# Mutating a Nanobody Against a Streptomyces SUKH-3 Domain Protein

The target was a SUKH-3 domain-containing protein from Streptomyces, with this sequence: MTSSPHRNKDEKAVSPQLTHEEIETRLRAAGWQPGRDAGAEAAELMRATTAGLAARGCSATPSPAAVAFLREFALLDLERPFGERTEHCVFAARFFSEGDAEAIKELSDDLRQPLFPVAFERIENGVVLIDPLDRFFYTHWSGPYYLGHGKYEVLSSLLTGAHEDAEEFFV

The starting binder was a nanobody of 116 residues: QVQLVESGGGLVRTGGSLRLSCAASGSDLSDLMFKWYRQAPGLQREWIATIYSKTLTLYASSVEGRFTGSRENEETVYLYLNNLEPEDTAVYYCEVLNFASRTYYWGQGTQVTVSS

Modelled complex:
Amino acid sequence: MTSSPHRNKDEKAVSPQLTHEEIETRLRAAGWQPGRDAGAEAAELMRATTAGLAARGCSATPSPAAVAFLREFALLDLERPFGERTEHCVFAARFFSEGDAEAIKELSDDLRQPLFPVAFERIENGVVLIDPLDRFFYTHWSGPYYLGHGKYEVLSSLLTGAHEDAEEFFV
Amino acid sequence: QVQLVESGGGLVRTGGSLRLSCAASGSDLSDLMFKWYRQAPGLQREWIATIYSKTLTLYASSVEGRFTGSRENEETVYLYLNNLEPEDTAVYYCEVLNFASRTYYWGQGTQVTVSS
């Protein structure tokens, strides 16, 4: 996620952007440790997320993949350099615009998978979503993006801005 | 728009305690998450605590067990600094995230100095 809608049309969002060690270093600085289980935080956040979507007429139920992800990462705030600034990706998404809700519904329909919000990203104000297949997506005004499969790929993508068009995954 | 005022810093001897406060004012104060950072001279700033609600607080490992965060209400949080050591000397900053606007605000900081 750069100043343009796309960072690079041919760029793959997975490896070898950052090593696991590099990712874990950034996570520890945000309050993470191996084996983190933030069950109470995740439960509170999932209720808030569901309520925020319901306020926009959207229904969402967290899949087992969403629950597992949020139990590990709930409330963490990952910082990323962006030009002269530091920007944030916060694993807490509880307020949604009508545009957010419409984008989530449209993407869910295109993927034929339910989606659950697990973060927002500050640079482009997009919502990070997980499906039941442990795949991560990102809403954006220029169209949705794919951020990876599994926690290490999405974390690398969020920390580097790597991504690819979600259209590749439409069914 | 949110403004933050930190207070409670000062000079304290090793082993002493302080209470820092952070008060938010302005418009749209209904959905705030507070964070505490500190920055010692010549070092990068360090995240030390996140105060999400009255019951949910996260701590950096460097301060866990010695520092306690609490939230009085939607607009005010505290950070209790106990068993202070010279290495805790820093400017302590409050940051807040407004979830609705996704906007961050910083206070001016409050100096904590721990002497032998």

Residues are numbered sequentially along each chain, without an antibody numbering scheme. All structures and binding outcomes described here were computed, and none was measured.

The site combined strands, loops and helices of the target. The binder's CDR3 lay over target strand residues His88, Val90 and Phe120 and reached the loops carrying Arg94, Phe95 and Arg122. CDR2 faced the target's helical Glu41 and Glu44, along with Leu75. CDR1 and the framework met target Arg94, Asp77 and Glu79 through polar side chains. Each trial made one mutation in the baseline, meaning the best design up to that point.

## The strand surface and the Arg94 loop

Trial 1 introduced L97A in CDR3, where the binder's Leu97 had packed against target Val90 and Phe120. The variant showed much poorer predicted binding. No reliable pose emerged, so the alanine's contacts could not be described. Shortening leucine to a methyl group probably left a gap over a hydrophobic part of the site.

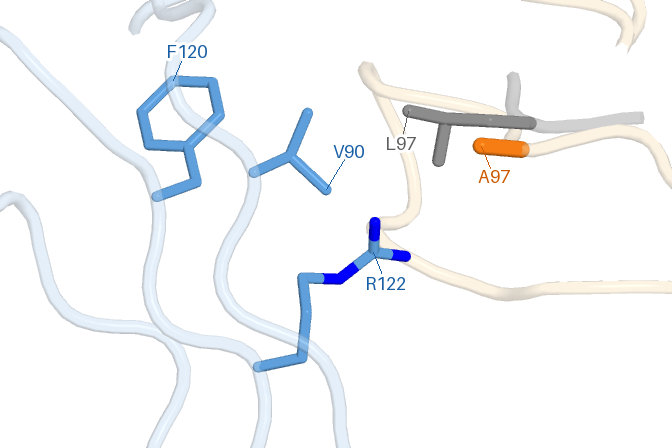
The L97A site with target Val90, Phe120 and Arg122; in all close-ups the old side chain is gray, the new one orange and target residues blue. The close-ups each come from a single predicted structure, whose polar contacts are dashed; the description keeps to bonds found in a majority of the models.

Trial 2 made Y52F in CDR2. The binder's Tyr52 had rested on target Glu44 and Leu75 and hydrogen-bonded to Arg94. Predicted target engagement was reduced relative to the baseline. Phe52 packed on target Leu75 and Arg94 but lost the hydrogen bond and the Glu44 contact, although binder Ser53 gained a bond to Glu44. The hydroxyl probably helped to seat the ring between these charged side chains.

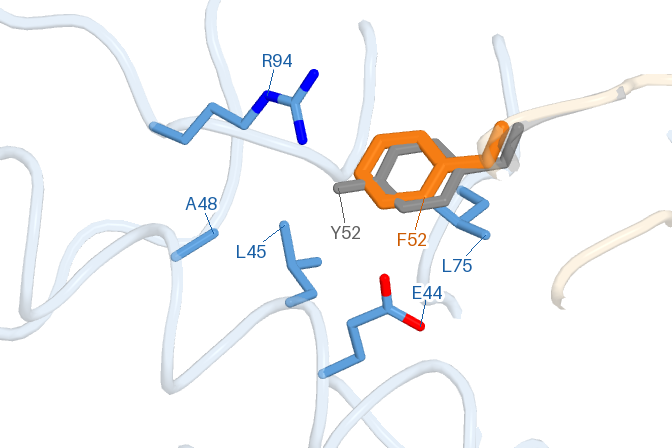
Y52F among target Glu44, Leu45, Ala48, Leu75 and Arg94.

Trial 3 tested F99H in CDR3, replacing a ring that lay against target Ala92, Arg94 and Phe120. The resulting complex was predicted to be far looser than the baseline, and the binder could not be placed with confidence. Histidine is smaller and more polar than phenylalanine, and was presumably a poor match for this largely nonpolar pocket.

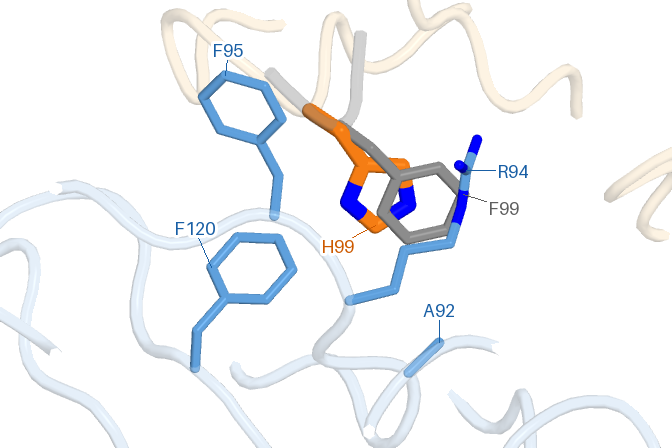
F99H beside target Ala92, Arg94, Phe95 and Phe120.

Trial 4 applied Y104F to another CDR3 ring. The binder's Tyr104 had hydrogen-bonded to target Asp77 and packed on His88 and Arg122. This variant showed better predicted binding and became the baseline. Phe104 gave up the hydrogen bond, kept the packing and also reached target Phe120, while binder Leu97 lost its contact with Val90. Release from Asp77 may have let the ring settle toward the hydrophobic surface. The same chemical change had thus produced opposite predictions at binder positions 52 and 104, so each hydroxyl had to be judged in its own surroundings.

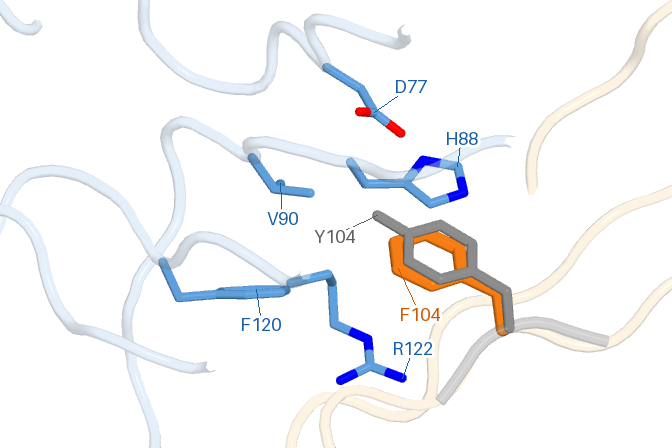
Y104F with target Asp77, His88, Val90, Phe120 and Arg122.

## CDR2 and the acidic helix

Trial 5 placed S53P on the baseline carrying Y104F. The binder's Ser53 had only grazed target Glu44. The computed effect was a reduction in target engagement. Pro53 made just a glancing contact with target Arg94, and binder Lys54 gained a salt bridge to Glu44. However, binder Leu56 and Leu58 lost packing on target Glu44 and Glu41, respectively, and binder Arg45 lost its salt bridge to Glu79. Proline restricts the backbone, and these scattered changes suggested that it had shifted the loop and the binder's seating.

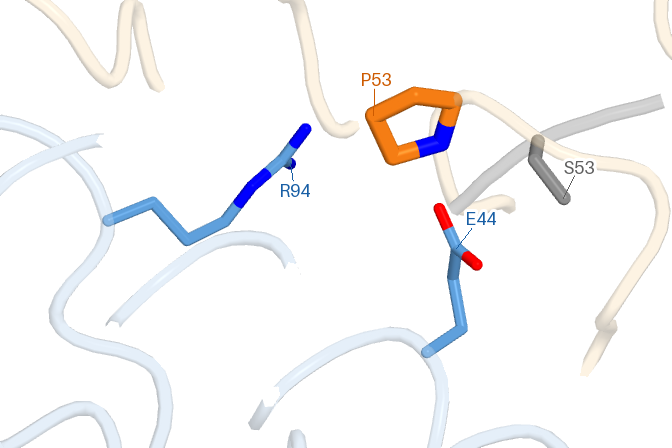
S53P near target Glu44 and Arg94.

Trial 6 introduced L56V, shortening a binder side chain that had packed on target Glu41 and Glu44. The complex was predicted to be tighter than the baseline, and the mutation was carried forward with Y104F. Val56 retained only the Glu41 contact, while binder Ser53 formed a hydrogen bond to target Glu44. The compact valine may have left the carboxylate more room to meet a polar partner.

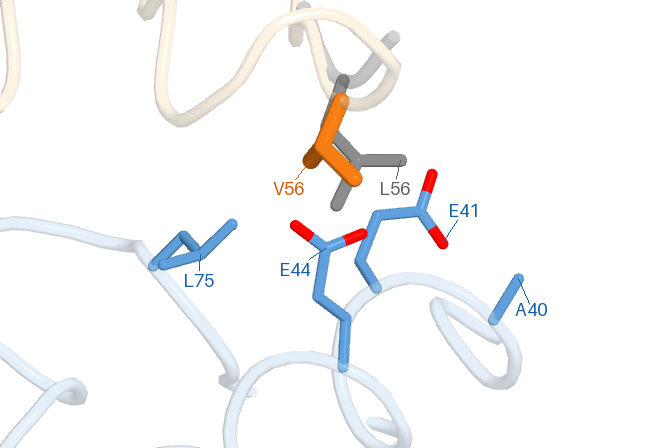
L56V facing target Ala40, Glu41, Glu44 and Leu75.

Trial 7 lengthened that position with V56M, replacing the valine that rested on target Glu41. The variant showed poorer predicted binding. Met56 touched both target glutamates, as leucine had, and the bond from binder Ser53 to Glu44 disappeared. Farther away, binder Asp31 gained packing on target Phe95 and binder Phe104 left Phe120. The result supported the inference that a long nonpolar side chain here crowded Glu44.

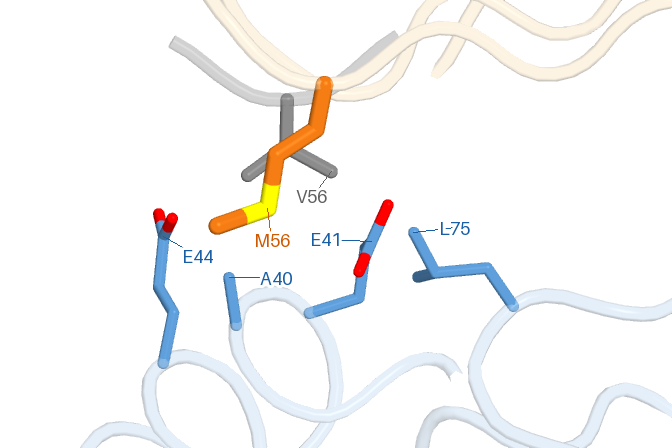
V56M facing target Ala40, Glu41, Glu44 and Leu75.

## The polar rim and the hydrophobic patch

Trial 8 made D31S in CDR1, where the binder's Asp31 had formed a salt bridge with target Arg94. Predicted engagement was comparable to the baseline, which was retained. Ser31 and binder Phe99 both gained packing on target Phe95, while binder Tyr52 lost its hydrogen bond to Arg94. The new packing may have offset the polar losses, or the salt bridge may have been worth little, as is common where water competes for the charges.

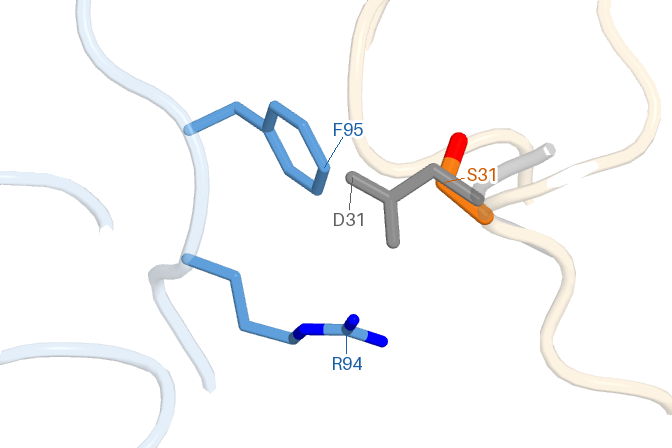
D31S next to target Arg94 and Phe95.

Trial 9 tested L97F. In this baseline, the binder's Leu97 packed only on target Phe120. The mutant complex was expected to be looser. Phe97 reached both target Val90 and Phe120, but binder Phe104 lost its own contact with Phe120. The larger ring seemed to compete with its neighbor for the same surface.

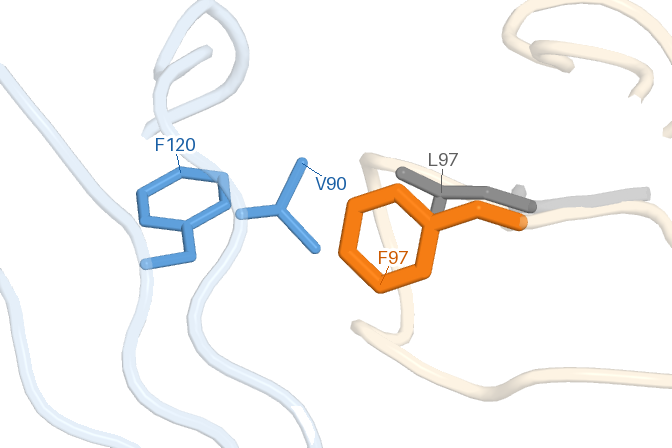
L97F over target Val90 and Phe120.

Trial 10 introduced V56T, exchanging the binder valine on target Glu41 for a polar residue of similar shape. The variant showed essentially unchanged predicted binding, and valine stayed. Thr56 kept the packing and added a hydrogen bond to target Glu44, which may only have repaid the cost of taking its hydroxyl out of water. Across the residues tried here, a short, branched shape appeared to matter more than polarity.

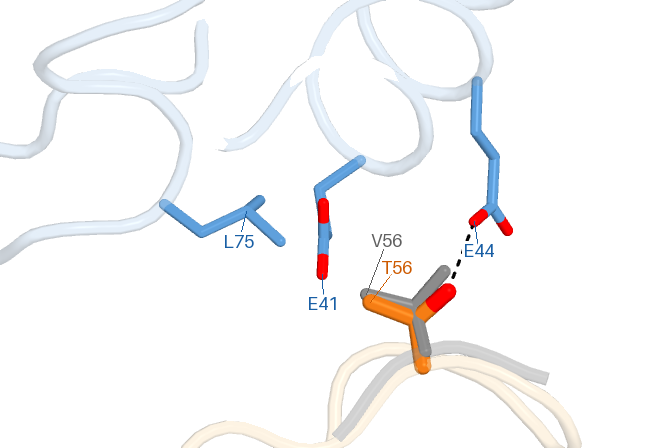
V56T with target Glu41, Glu44 and Leu75.

Trial 11 repeated L97A, now alongside Y104F and L56V, removing the leucine that lay on target Phe120. Predicted engagement was reduced relative to the baseline, though the drop was smaller than in the first trial. Ala97 made no persistent contact with the target. Binder Phe104 may have partly covered for the missing side chain, but the two backgrounds also differed at position 56. With both smaller and larger replacements disfavored, leucine appeared to fit the available space.

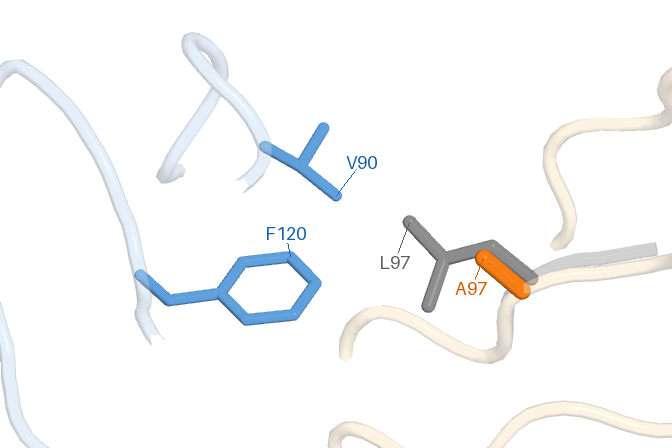
L97A in the Y104F and L56V background, with target Val90 and Phe120.

Trial 12 made S53M, replacing the binder serine that now hydrogen-bonded to target Glu44. The complex was predicted to be looser than the baseline. Met53 merely packed on Glu44, and binder Tyr52 and Leu58 lost contact with target Glu44 and Leu75, respectively. Binder Asp31 and Phe99 gained packing on target Phe95. Methionine could not supply serine's hydrogen bond, and its bulk probably pushed CDR2 out of position.

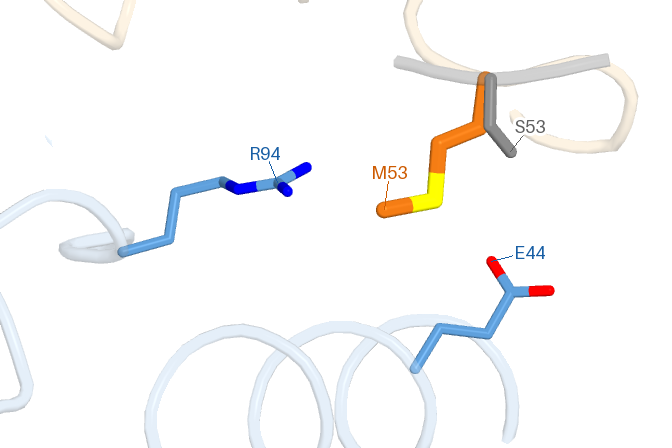
S53M near target Glu44 and Arg94.

Trial 13 tested D31H, again removing the binder aspartate paired with target Arg94. The variant showed about the same predicted binding and was not adopted. His31 packed on target Phe95 instead, so a ring contact apparently served as well as the charge pair.

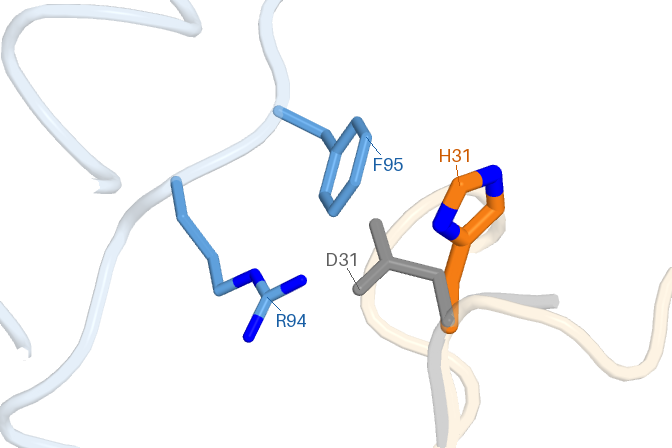
D31H next to target Arg94 and Phe95.

Trial 14 replaced the same salt-bridging aspartate through D31I. Computed engagement was comparable to the baseline, which again stood. Ile31 also lay against target Phe95. Since small polar, aromatic and aliphatic replacements all gave similar predictions, this position probably sat at a forgiving edge of the interface.

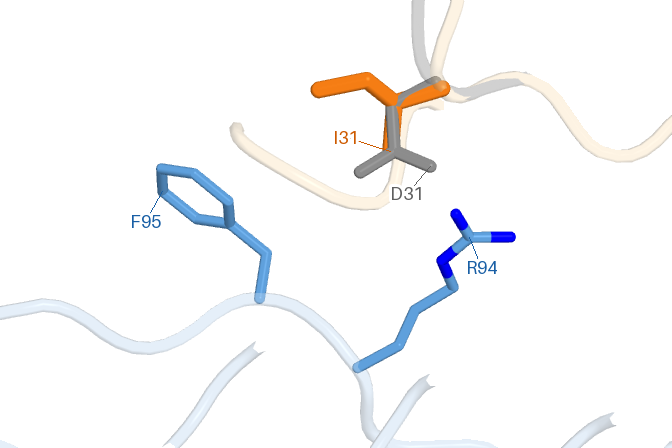
D31I next to target Arg94 and Phe95.

## CDR3 and the loops around Phe120

Trial 15 introduced R102F. The binder's Arg102 had formed a salt bridge with target Asp100, hydrogen-bonded to the backbone of Phe95 and packed on Phe120, while its own backbone bonded to Arg122. The mutant complex was predicted to be far looser than the baseline. Phe102 kept the bond to target Arg122 and packed on Val90, Phe120 and Arg122, but lost the side-chain polar interactions. Binder Leu97, Phe99 and Phe104 all lost contact with target Phe120, although binder Asp31 and Phe99 gained packing on Phe95. The new ring appeared both to remove a polar anchor and to displace its neighbors.

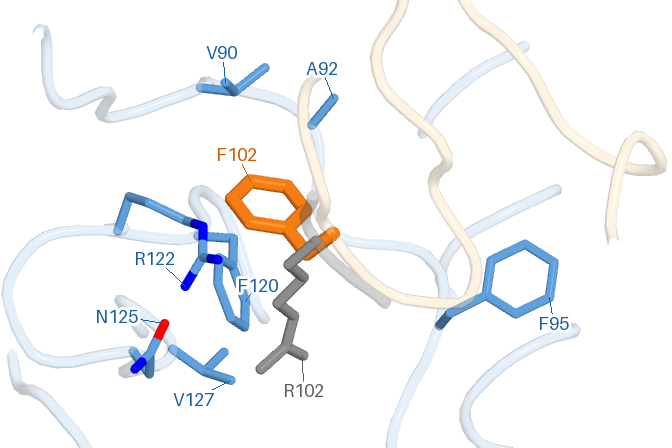
R102F among target Val90, Ala92, Phe95, Phe120, Arg122, Asn125 and Val127.

Trial 16 made F99L, replacing the binder ring that packed on target Ala92, Arg94 and Phe120. The variant showed poorer predicted binding. Leu99 touched target Arg94 and Phe95 but reached neither Ala92 nor Phe120. Binder Phe104 also left Phe120, and binder Tyr52 and Ser53 lost their hold on target Glu44. New contacts from binder Lys35 to target Asp77 and from binder Arg102 to the target's Asn125 backbone did not compensate. Taken with F99H, this suggested that the pocket needed a ring that was both large and nonpolar.

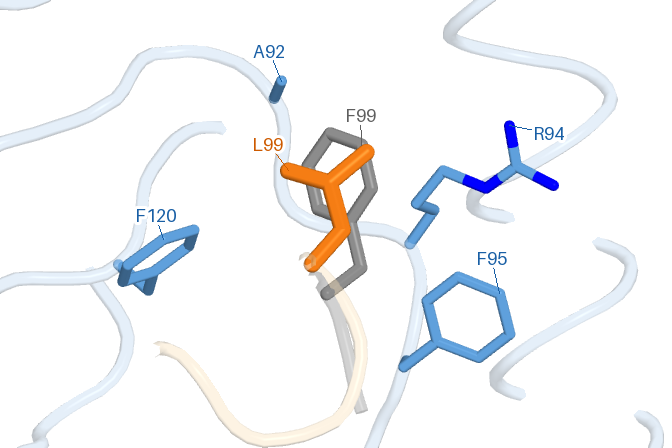
F99L beside target Ala92, Arg94, Phe95 and Phe120.

Trial 17 tested R102S, shortening the binder arginine that reached target Asp100 and the Phe95 backbone. Predicted engagement was reduced relative to the baseline. Ser102 kept the packing on target Phe120 and the backbone bond to Arg122, but lost the salt bridge and the bond to Phe95. Because the neighboring contacts survived, the decline pointed to the value of arginine's polar tip. The larger penalty for phenylalanine probably reflected crowding on top of that loss.

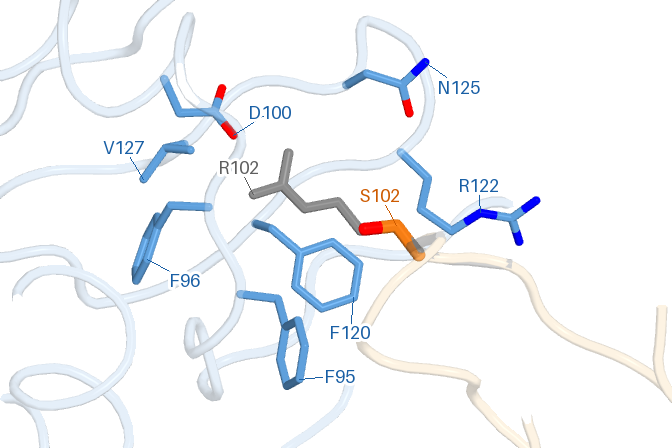
R102S with target Phe95, Phe96, Asp100, Phe120, Arg122, Asn125 and Val127.

## The complete interface

The best design carried Y104F and L56V and had this sequence: QVQLVESGGGLVRTGGSLRLSCAASGSDLSDLMFKWYRQAPGLQREWIATIYSKTVTLYASSVEGRFTGSRENEETVYLYLNNLEPEDTAVYYCEVLNFASRTFYWGQGTQVTVSS

Its predicted binding was far better than that of the starting nanobody, and its interface was modelled with confidence. Binder Phe104 lay across target His88, Val90, Phe120 and Arg122, while binder Ser53 and Thr55 hydrogen-bonded to target Glu44.

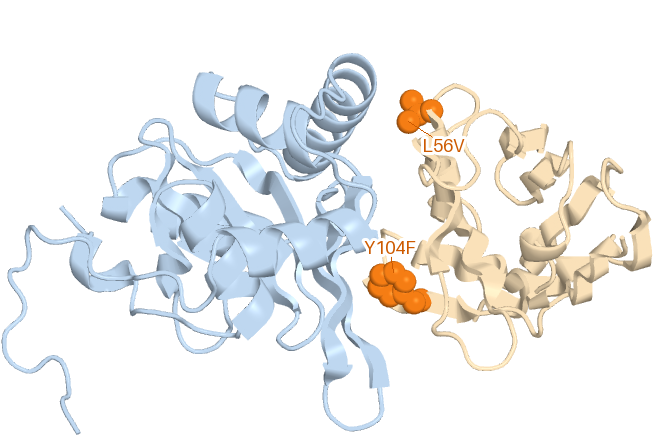
The whole final complex, with the target pale blue, the binder pale orange and the side chains that differ from the start as orange spheres.

Above all, the predictions favored a CDR3 fitted closely around target Phe120, with leucine at binder position 97, phenylalanine at 99 and 104, and arginine at 102 to reach target Asp100 and the Phe95 backbone. In CDR2, they favored tyrosine at 52 for its bond to target Arg94, serine at 53 beside Glu44, and a short, branched valine or threonine at 56 against Glu41. Binder position 31 accepted varied chemistry, and the framework contacts went untested.

The changes to avoid, by these predictions, were shrinking binder residues 97 or 99, crowding target Phe120 with a ring at 97 or 102, and removing the charge at 102 or the hydroxyl at 52. Proline at 53 and long nonpolar side chains at 53 or 56 were also disfavored. An added contact offered little when it cost a neighboring residue its place on the target.